# A nanobody against the copper chaperone CopZ

CopZ from Bacillota is a small chaperone that carries copper ions within the bacterial cell. The site considered here consisted mainly of one helix and the loop following it, where acidic side chains lay among small alanines and glycines that left the backbone accessible.

Target sequence: MKETTIKVQGMTCQHCVKAVSGALIKLPGVKDAQVNLEKGEVTVSYHDGLVNVQAMKDAIEGQGYDLG

Starting nanobody (VHH): QVQLQESGGGLVQAGGSLRLSCAASGRIDSYKLVGWYRQAPGKEREFVATILGQYYTIYADSVKGRFTISRDNAKNTVYLQMNSLKPEDTAVYYCAAGRRRRGVSDRRGEYLYDYWGQGTQVTVSS

Modelled complex:
Amino acid sequence: MKETTIKVQGMTCQHCVKAVSGALIKLPGVKDAQVNLEKGEVTVSYHDGLVNVQAMKDAIEGQGYDLG
Amino acid sequence: QVQLQESGGGLVQAGGSLRLSCAASGRIDSYKLVGWYRQAPGKEREFVATILGQYYTIYADSVKGRFTISRDNAKNTVYLQMNSLKPEDTAVYYCAAGRRRRGVSDRRGEYLYDYWGQGTQVTVSS
């Protein structure tokens, strides 16, 4: 079980939190996704044999948010 | 600027498979979003599939489980593997490349596509 933190631009409300965390939770191998709106970050707990960080980044960008 | 060229279309019997390719002549890595659309005679162009980056894919319900989109950024190419083809899949298939727009809506496939290919004909006979 690994953990990573990804910076996400433009998260300004709870709808943004639900969209990002929901997209990440749907990925096979993601166990938890905790959004910190103040820092503009999401911390993801995952099984690195089932999912990689690039897939998480693609999913976040797929919801309409830039990274960084 | 990106120029897109589709290939791999043709005539195939129902139940058959085809693999379409969308080759880019420019730097497609500036456009993380690549999609496939199709247009049958007398109908409006409709969404088929999109890929953002390497792993984020969306499919139209009519093709889920049968079609697979993928991309190879080293070759500046996106593919559409079409299996279990049906006569209703008959259309001209277009690829498109664009930027992801931060959604002001519900994040369905309302992405902006800057460039479109010329199209390739796929004909599925019964």

None of these binders was made or assayed, so every structure and binding effect is a computed prediction. Residues are numbered sequentially along each chain, without an antibody numbering scheme.

The starting binder used all three of its complementarity-determining regions (CDRs). In CDR1, Lys32 formed a salt bridge with target Glu61. In CDR2, Leu52, Gln54, Tyr55 and Tyr56 lined the target helix, while in CDR3, Arg100 and Arg102 paired with target Asp66. Each step below altered the parent sequence, meaning the best binder so far, and was compared with it.

## Around target Glu61 and Asp66

Step 1, p.Lys32His/p.Tyr55Lys/p.Arg100His, was predicted to bind far worse. In the parent, Lys32 and Arg100 had paired with target Glu61 and Asp66, and Tyr55 had rested on the helix. The variant had no reliable pose. Histidine is shorter than lysine or arginine and mostly uncharged at neutral pH, so it probably served these acids poorly, although losing the tyrosine could also have contributed.

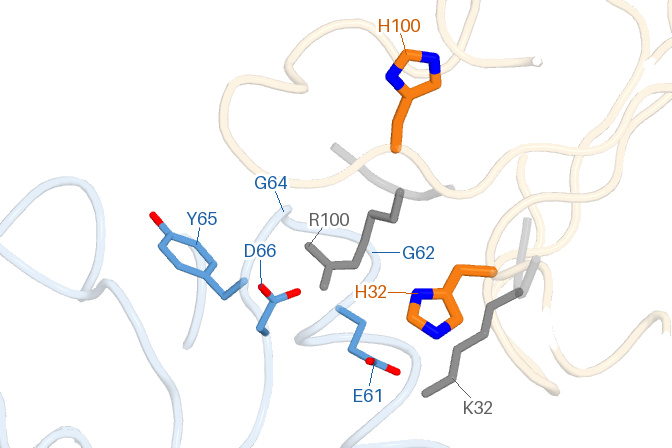
Binder p.Arg100His/p.Lys32His overlaid on the parent pose near target Glu61 and Asp66, with old side chains gray, new ones orange and target residues blue. Throughout, dashed lines are the polar contacts of just the one model drawn; only those that persist from model to model count as bonds in the text.

In step 2, p.Lys32Asn/p.Arg100Tyr/p.Arg102Trp made the modelled interaction far weaker. Every side chain that had formed a salt bridge with target Glu61 or Asp66 became neutral, and the binder could not be placed with confidence. Removing so much positive charge opposite an acidic surface was a plausible cause, but no single replacement could be blamed.

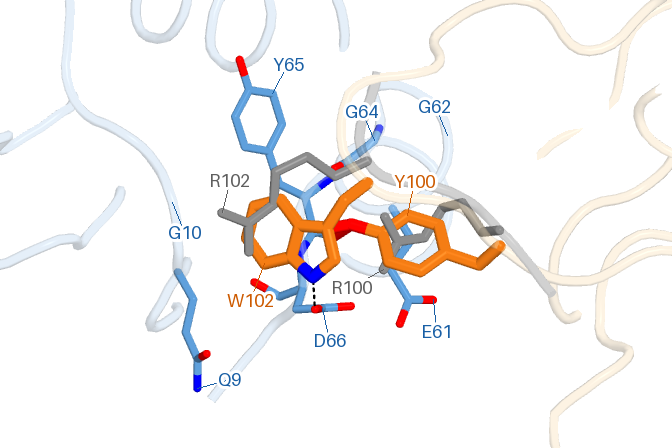
Binder p.Arg100Tyr/p.Arg102Trp beside target Gly10, Glu61 and Asp66.

Step 3 introduced p.Gly53Arg/p.Tyr56Phe/p.Arg102Glu, and predicted binding fell sharply. Binder Gly53 had only grazed target Asp58 and may have had little room for arginine. Phenylalanine lacked the hydroxyl through which Tyr56 had bonded to target Gln63, while glutamate at 102 put a like charge where target Asp66 had found a partner. With no dependable pose, these remained possible explanations.

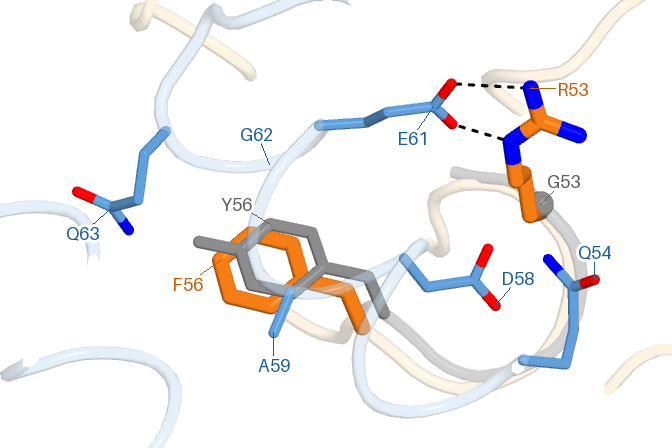
Binder p.Tyr56Phe/p.Gly53Arg beside target Asp58, Ala59 and Gln63.

With p.Leu52Tyr/p.Arg100Tyr, step 4 left predicted binding essentially unchanged. Leu52 had touched only target Glu61, whereas Tyr52 hydrogen-bonded to it and also reached Asp58 and Gly62. Tyr100 exchanged the arginine's salt bridge to target Asp66 for a hydrogen bond, and bonded to the backbone of Gly64 instead of Glu61. Binder Arg107 also gained a bond to the backbone of target Gly62. The new contacts apparently offset the lost charge without improving on it, and the starting sequence remained the parent.

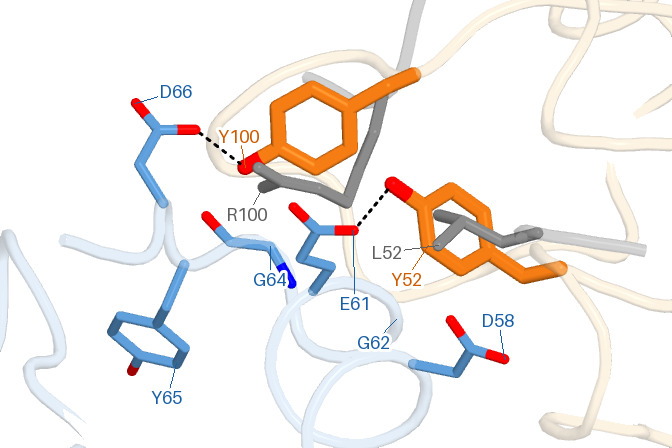
Binder p.Arg100Tyr/p.Leu52Tyr with target Asp58, Glu61, Gly64 and Asp66.

## The target helix and its adjoining loop

Step 5, p.Lys32Tyr/p.Tyr55His, gave a much weaker modelled interaction. It removed the charge facing target Glu61 and shortened the side chain that had hydrogen-bonded to target Asn52 and lain against Gln54 and Ala55. No convincing complex emerged, which suggested that a ring alone was an inadequate substitute in at least one of these positions.

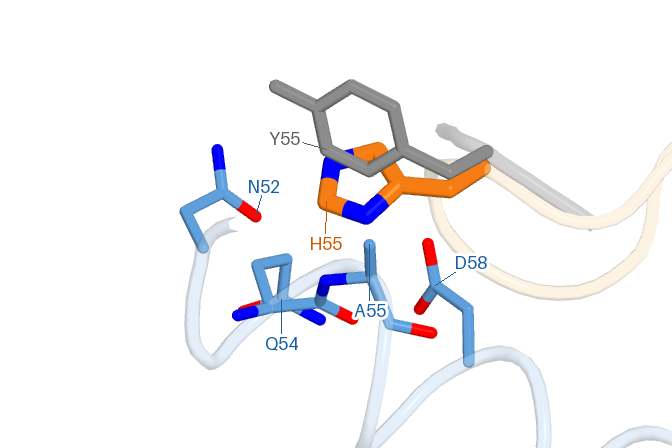
Binder p.Tyr55His overlaid on the parent pose near target Asn52, Gln54, Ala55 and Asp58.

The variant in step 6, p.Tyr56Ser/p.Arg100Leu/p.Gly103Arg, was predicted to bind far worse. Its placement was uncertain, but the parent offered clues. Serine was probably too small to cover target Asp58, Ala59 and Gly62 as Tyr56 had, and leucine offered no polar group to target Asp66. Binder Gly103 had just brushed target Gly64, so arginine there may have crowded the loop.

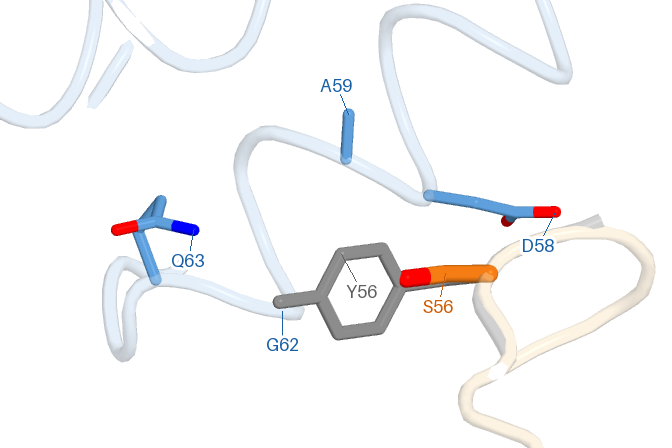
Binder p.Tyr56Ser overlaid on the parent pose near target Asp58, Ala59, Gly62 and Gln63.

In step 7, p.Lys32Ala/p.Leu52His/p.Arg100Ile greatly weakened predicted binding. All three original residues had converged on target Glu61, through charge, packing or a bond to its backbone. Alanine and isoleucine side chains can form neither salt bridges nor hydrogen bonds, which may explain why no well-defined pose remained. The histidine's effect could not be separated from theirs.

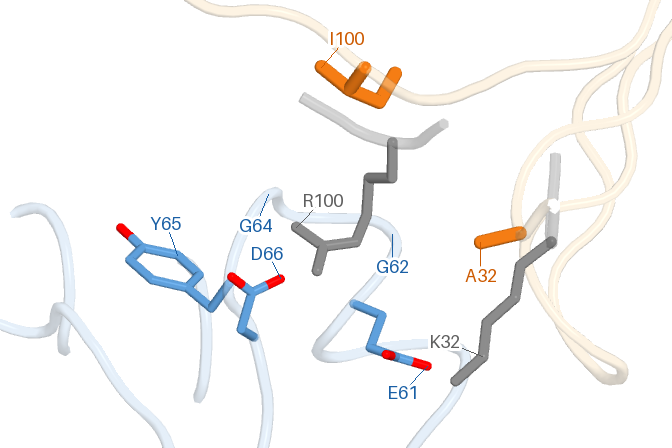
Binder p.Arg100Ile/p.Lys32Ala overlaid on the parent pose near target Glu61, Gly64 and Asp66.

Step 8, p.Arg100Lys/p.Arg101Lys/p.Arg102Tyr, was predicted to bind worse. Binder Arg101 had made no lasting contact, but its neighbours had engaged target Asp66. Lysine kept the charge at 100 while giving up arginine's broad hydrogen-bonding group, and tyrosine removed the charge at 102. The retained charge may have limited the loss, though the pose was too uncertain to tell.

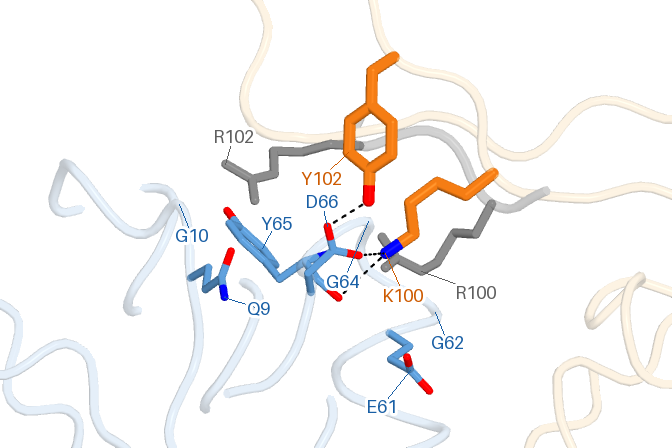
Binder p.Arg100Lys/p.Arg102Tyr beside target Gly10, Glu61 and Asp66.

After p.Tyr55Gln/p.Arg102Leu in step 9, the modelled interaction became much weaker. The replacements affected opposite ends of the interface, removing the ring against target Gln54 and Ala55 and a salt bridge to target Asp66. No trustworthy pose was found. Flexible glutamine may have packed less well than tyrosine, and leucine had no charge to complement the acid.

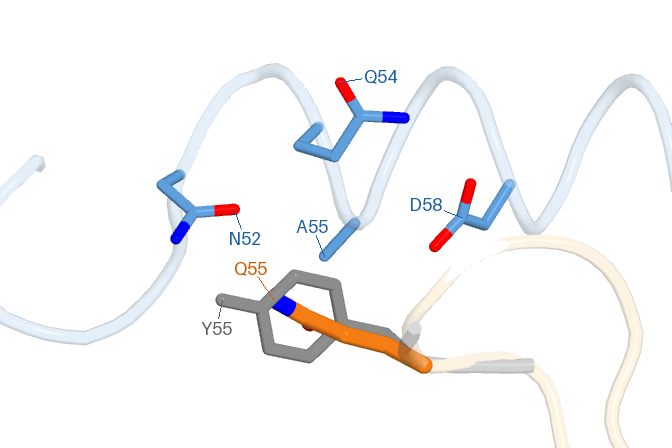
Binder p.Tyr55Gln overlaid on the parent pose near target Asn52, Gln54 and Ala55.

Step 10 combined p.Tyr55Asp/p.Arg100Leu/p.Arg102Asn and was predicted to bind far worse. Target Asp66 lost its arginine partners, while a short acid replaced the tyrosine whose backbone had bonded to target Asp58. Lost attraction and added repulsion could both have contributed, but the model gave no clear arrangement of the chains.

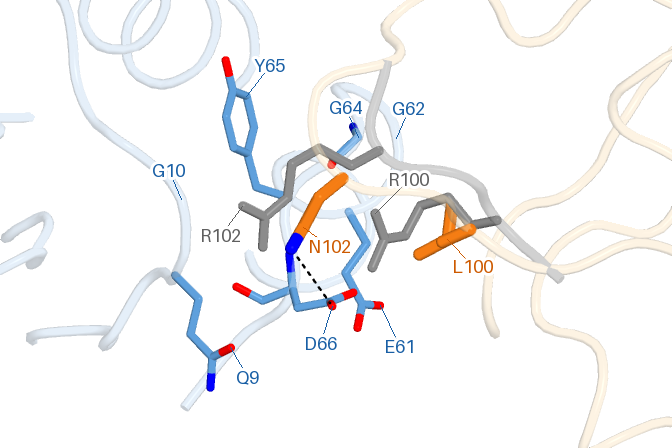
Binder p.Arg100Leu/p.Arg102Asn beside target Glu61, Gly64 and Asp66.

In step 11, p.Leu52Asp/p.Arg100Asp/p.Tyr111Phe caused a large drop in predicted binding. Leu52 and Arg100 had both lain against target Glu61, so aspartates there would be expected to repel it, with target Asp66 also near position 100. Binder Tyr111 had no persistent contact and seemed a less likely cause. The variant could not be positioned reliably.

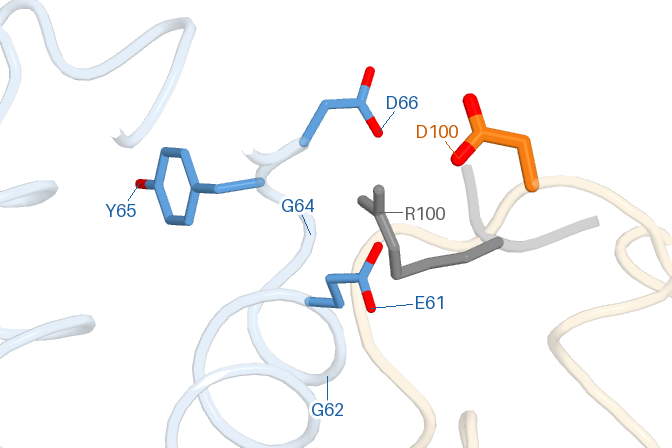
Binder p.Arg100Asp overlaid on the parent pose near target Glu61 and Asp66.

Step 12, p.Leu52Glu/p.Tyr55Glu, made the modelled interaction far weaker. Side chains that had packed against target Glu61, Gln54 and Ala55 became acids facing an already acidic helix, and the pose was unresolved. Because the binder's basic residues were untouched, changes in CDR2 alone were enough for a large loss, probably through repulsion and poorer packing. The parent sequence was still the starting design.

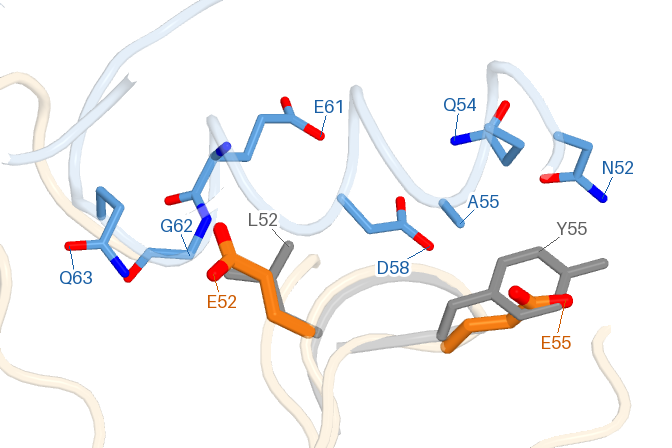
Binder p.Tyr55Glu/p.Leu52Glu overlaid on the parent pose near target Gln54, Ala55, Asp58 and Glu61.

## CDR3 and the neighbouring binder loops

Step 13, p.Val34Ala/p.Asp106Asn, was predicted to bind better. Neither position held a consistent contact with the target before or after, so the contacts did not explain the gain. Removing a negative charge near an acidic target, or altering how the loops sat, might have helped. Both replacements entered the parent sequence.

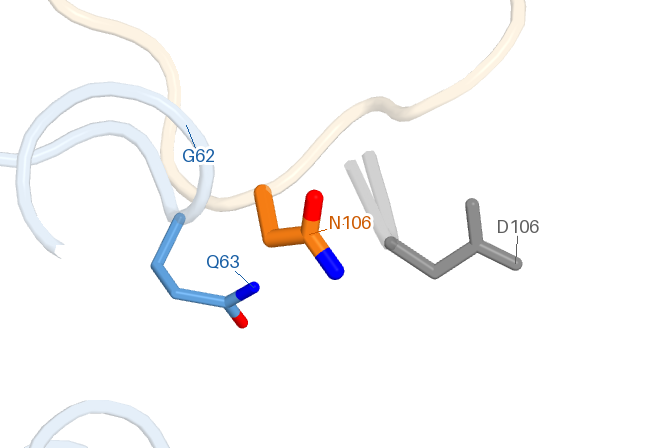
Binder p.Asp106Asn near target Gly62 and Gln63, with the previous binder overlaid on the new pose.

In step 14, p.Arg100Tyr/p.Arg107Tyr/p.Arg108Glu made the modelled interaction stronger. Arg100 had formed a salt bridge with target Asp66 and bonded to the backbone of Glu61 and Gly64. Tyr100 still packed against target Glu61, but hydrogen-bonded to Asp66 and the backbone of Tyr65. Unlike the arginine before it, Tyr107 engaged the target, resting on Gly62 and bonding to the backbone of Glu61 and Gly62. Position 108 remained without a stable contact, while binder Val104 gained a main-chain hydrogen bond with target Gly64.

Tyrosine's flat ring and hydroxyl plausibly suited this exposed backbone, although the gain belonged to the replacements as a group. All three were carried forward.

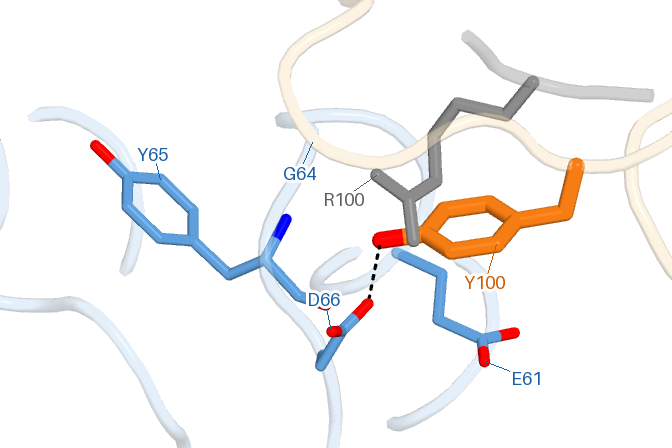
Binder p.Arg100Tyr with target Glu61, Gly64, Tyr65 and Asp66.

Step 15, p.Leu52Phe/p.Tyr100Arg/p.Val104Gly, was predicted to bind far worse. Phe52 extended the leucine's packing from target Glu61 to Asp58 and Gly62, and Arg100 recovered its salt bridge with target Asp66. However, the main-chain bond from position 104 moved from target Gly64 to Gln63, binder Tyr55 lost its hold on target Asn52, and binder Arg102 no longer packed against target Asp66. A more flexible CDR3 or a bulkier residue at 52 may have shifted the binder, so that local gains came at a cost elsewhere. The parent was retained.

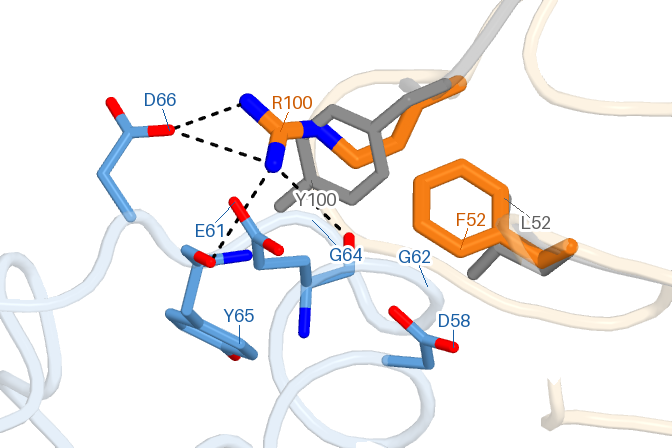
Binder p.Tyr100Arg/p.Leu52Phe near target Asp58, Glu61 and Asp66, with the previous binder overlaid on the new pose.

With p.Ser105Thr/p.Tyr111Ser/p.Leu112Tyr in step 16, predicted binding improved. Thr105 lay against target Gln63 as serine had, and positions 111 and 112 had no regular contact in either design. Binder Val104 and Tyr107 actually lost their hydrogen bonds to the target backbone, so the contacts did not account for the result. An effect on the shape of CDR3 was possible. This variant became the parent sequence.

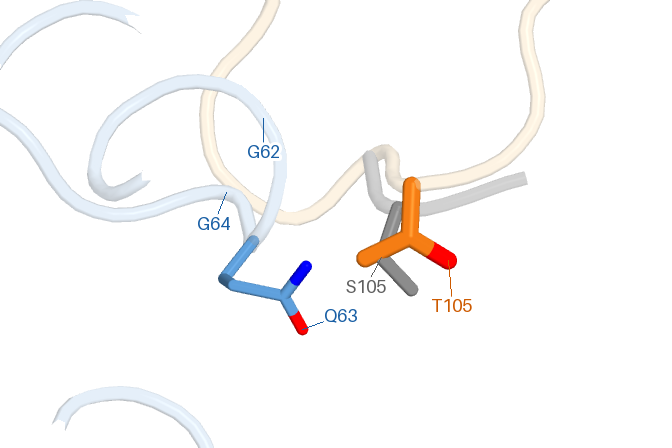
Binder p.Ser105Thr beside target Gly62, Gln63 and Gly64.

Step 17, p.Tyr55Gly/p.Tyr56Trp/p.Tyr100Leu, left the modelled interaction far weaker. Glycine removed the side chain that had covered target Asn52, Gln54 and Ala55, and tryptophan may have been too large for the place over target Ala59 and Gly62. Leucine lacked the hydroxyl of Tyr100, which had bonded to target Asp66 and the backbone from Gly64 to Asp66. No credible pose was available to distinguish these effects, and the replacements were discarded.

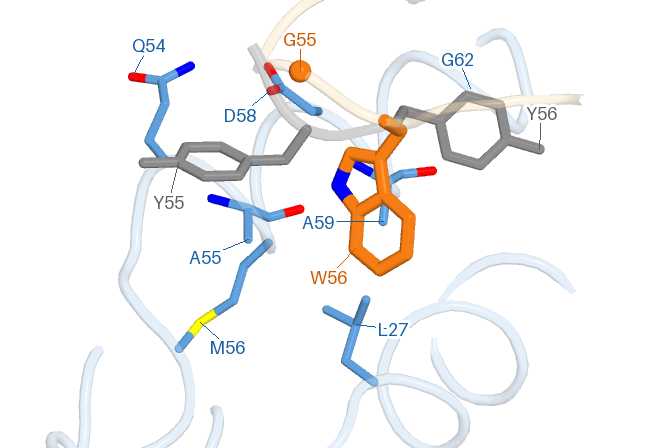
Binder p.Tyr56Trp/p.Tyr55Gly overlaid on the parent pose near target Ala55, Asp58, Ala59 and Gly62.

## The interface as a whole

The best design came from step 16 and carried p.Val34Ala/p.Arg100Tyr/p.Ser105Thr/p.Asp106Asn/p.Arg107Tyr/p.Arg108Glu/p.Tyr111Ser/p.Leu112Tyr. It was predicted to bind far better than the starting nanobody, and its interface was modelled with moderate confidence.

Final nanobody: QVQLQESGGGLVQAGGSLRLSCAASGRIDSYKLAGWYRQAPGKEREFVATILGQYYTIYADSVKGRFTISRDNAKNTVYLQMNSLKPEDTAVYYCAAGRYRRGVTNYEGESYYDYWGQGTQVTVSS

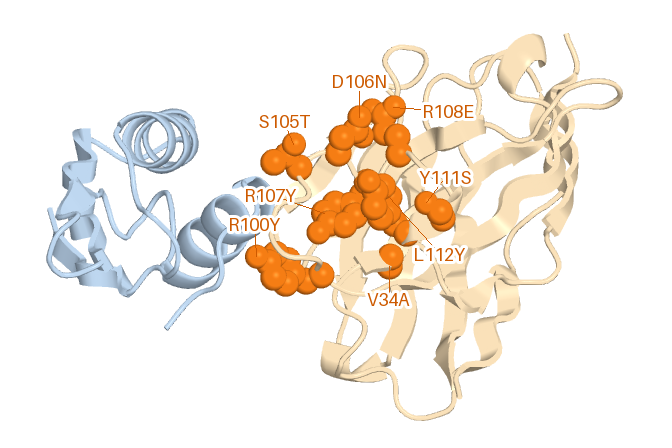
The whole final complex, with the target pale blue, the binder pale orange and side chains that differ from the start shown as orange spheres.

Against this face of CopZ, the predictions favored long basic side chains at binder positions 32 and 102, opposite target Glu61 and Asp66. Along the helix, they favored keeping Leu52 against target Glu61, Tyr55 over target Asn52, Gln54 and Ala55, and Tyr56 over target Asp58, Ala59 and Gly62, with the backbone of binder Gln54 and Tyr55 bonded to target Asp58. Position 100 appeared to need reach and hydrogen bonding more than charge, and tyrosine supplied both in the best design. Nearby, binder Gly103 bonded to target Gly64 main chain to main chain, and the small binder Thr105 rested on target Gln63.

The predictions disfavored combinations that put acids at binder positions 52, 55, 100 or 102, placed aliphatic residues at 100, or gave up Lys32, Arg102 or the tyrosines at 55 and 56. An acid was tolerated at 108, away from direct contact, and some gains came from positions with little or no hold on the target. Because every step changed several residues, these preferences were inferred from combinations. Together they favored preserving the CDR1 and CDR2 contacts while varying CDR3 around Arg102 and Gly103.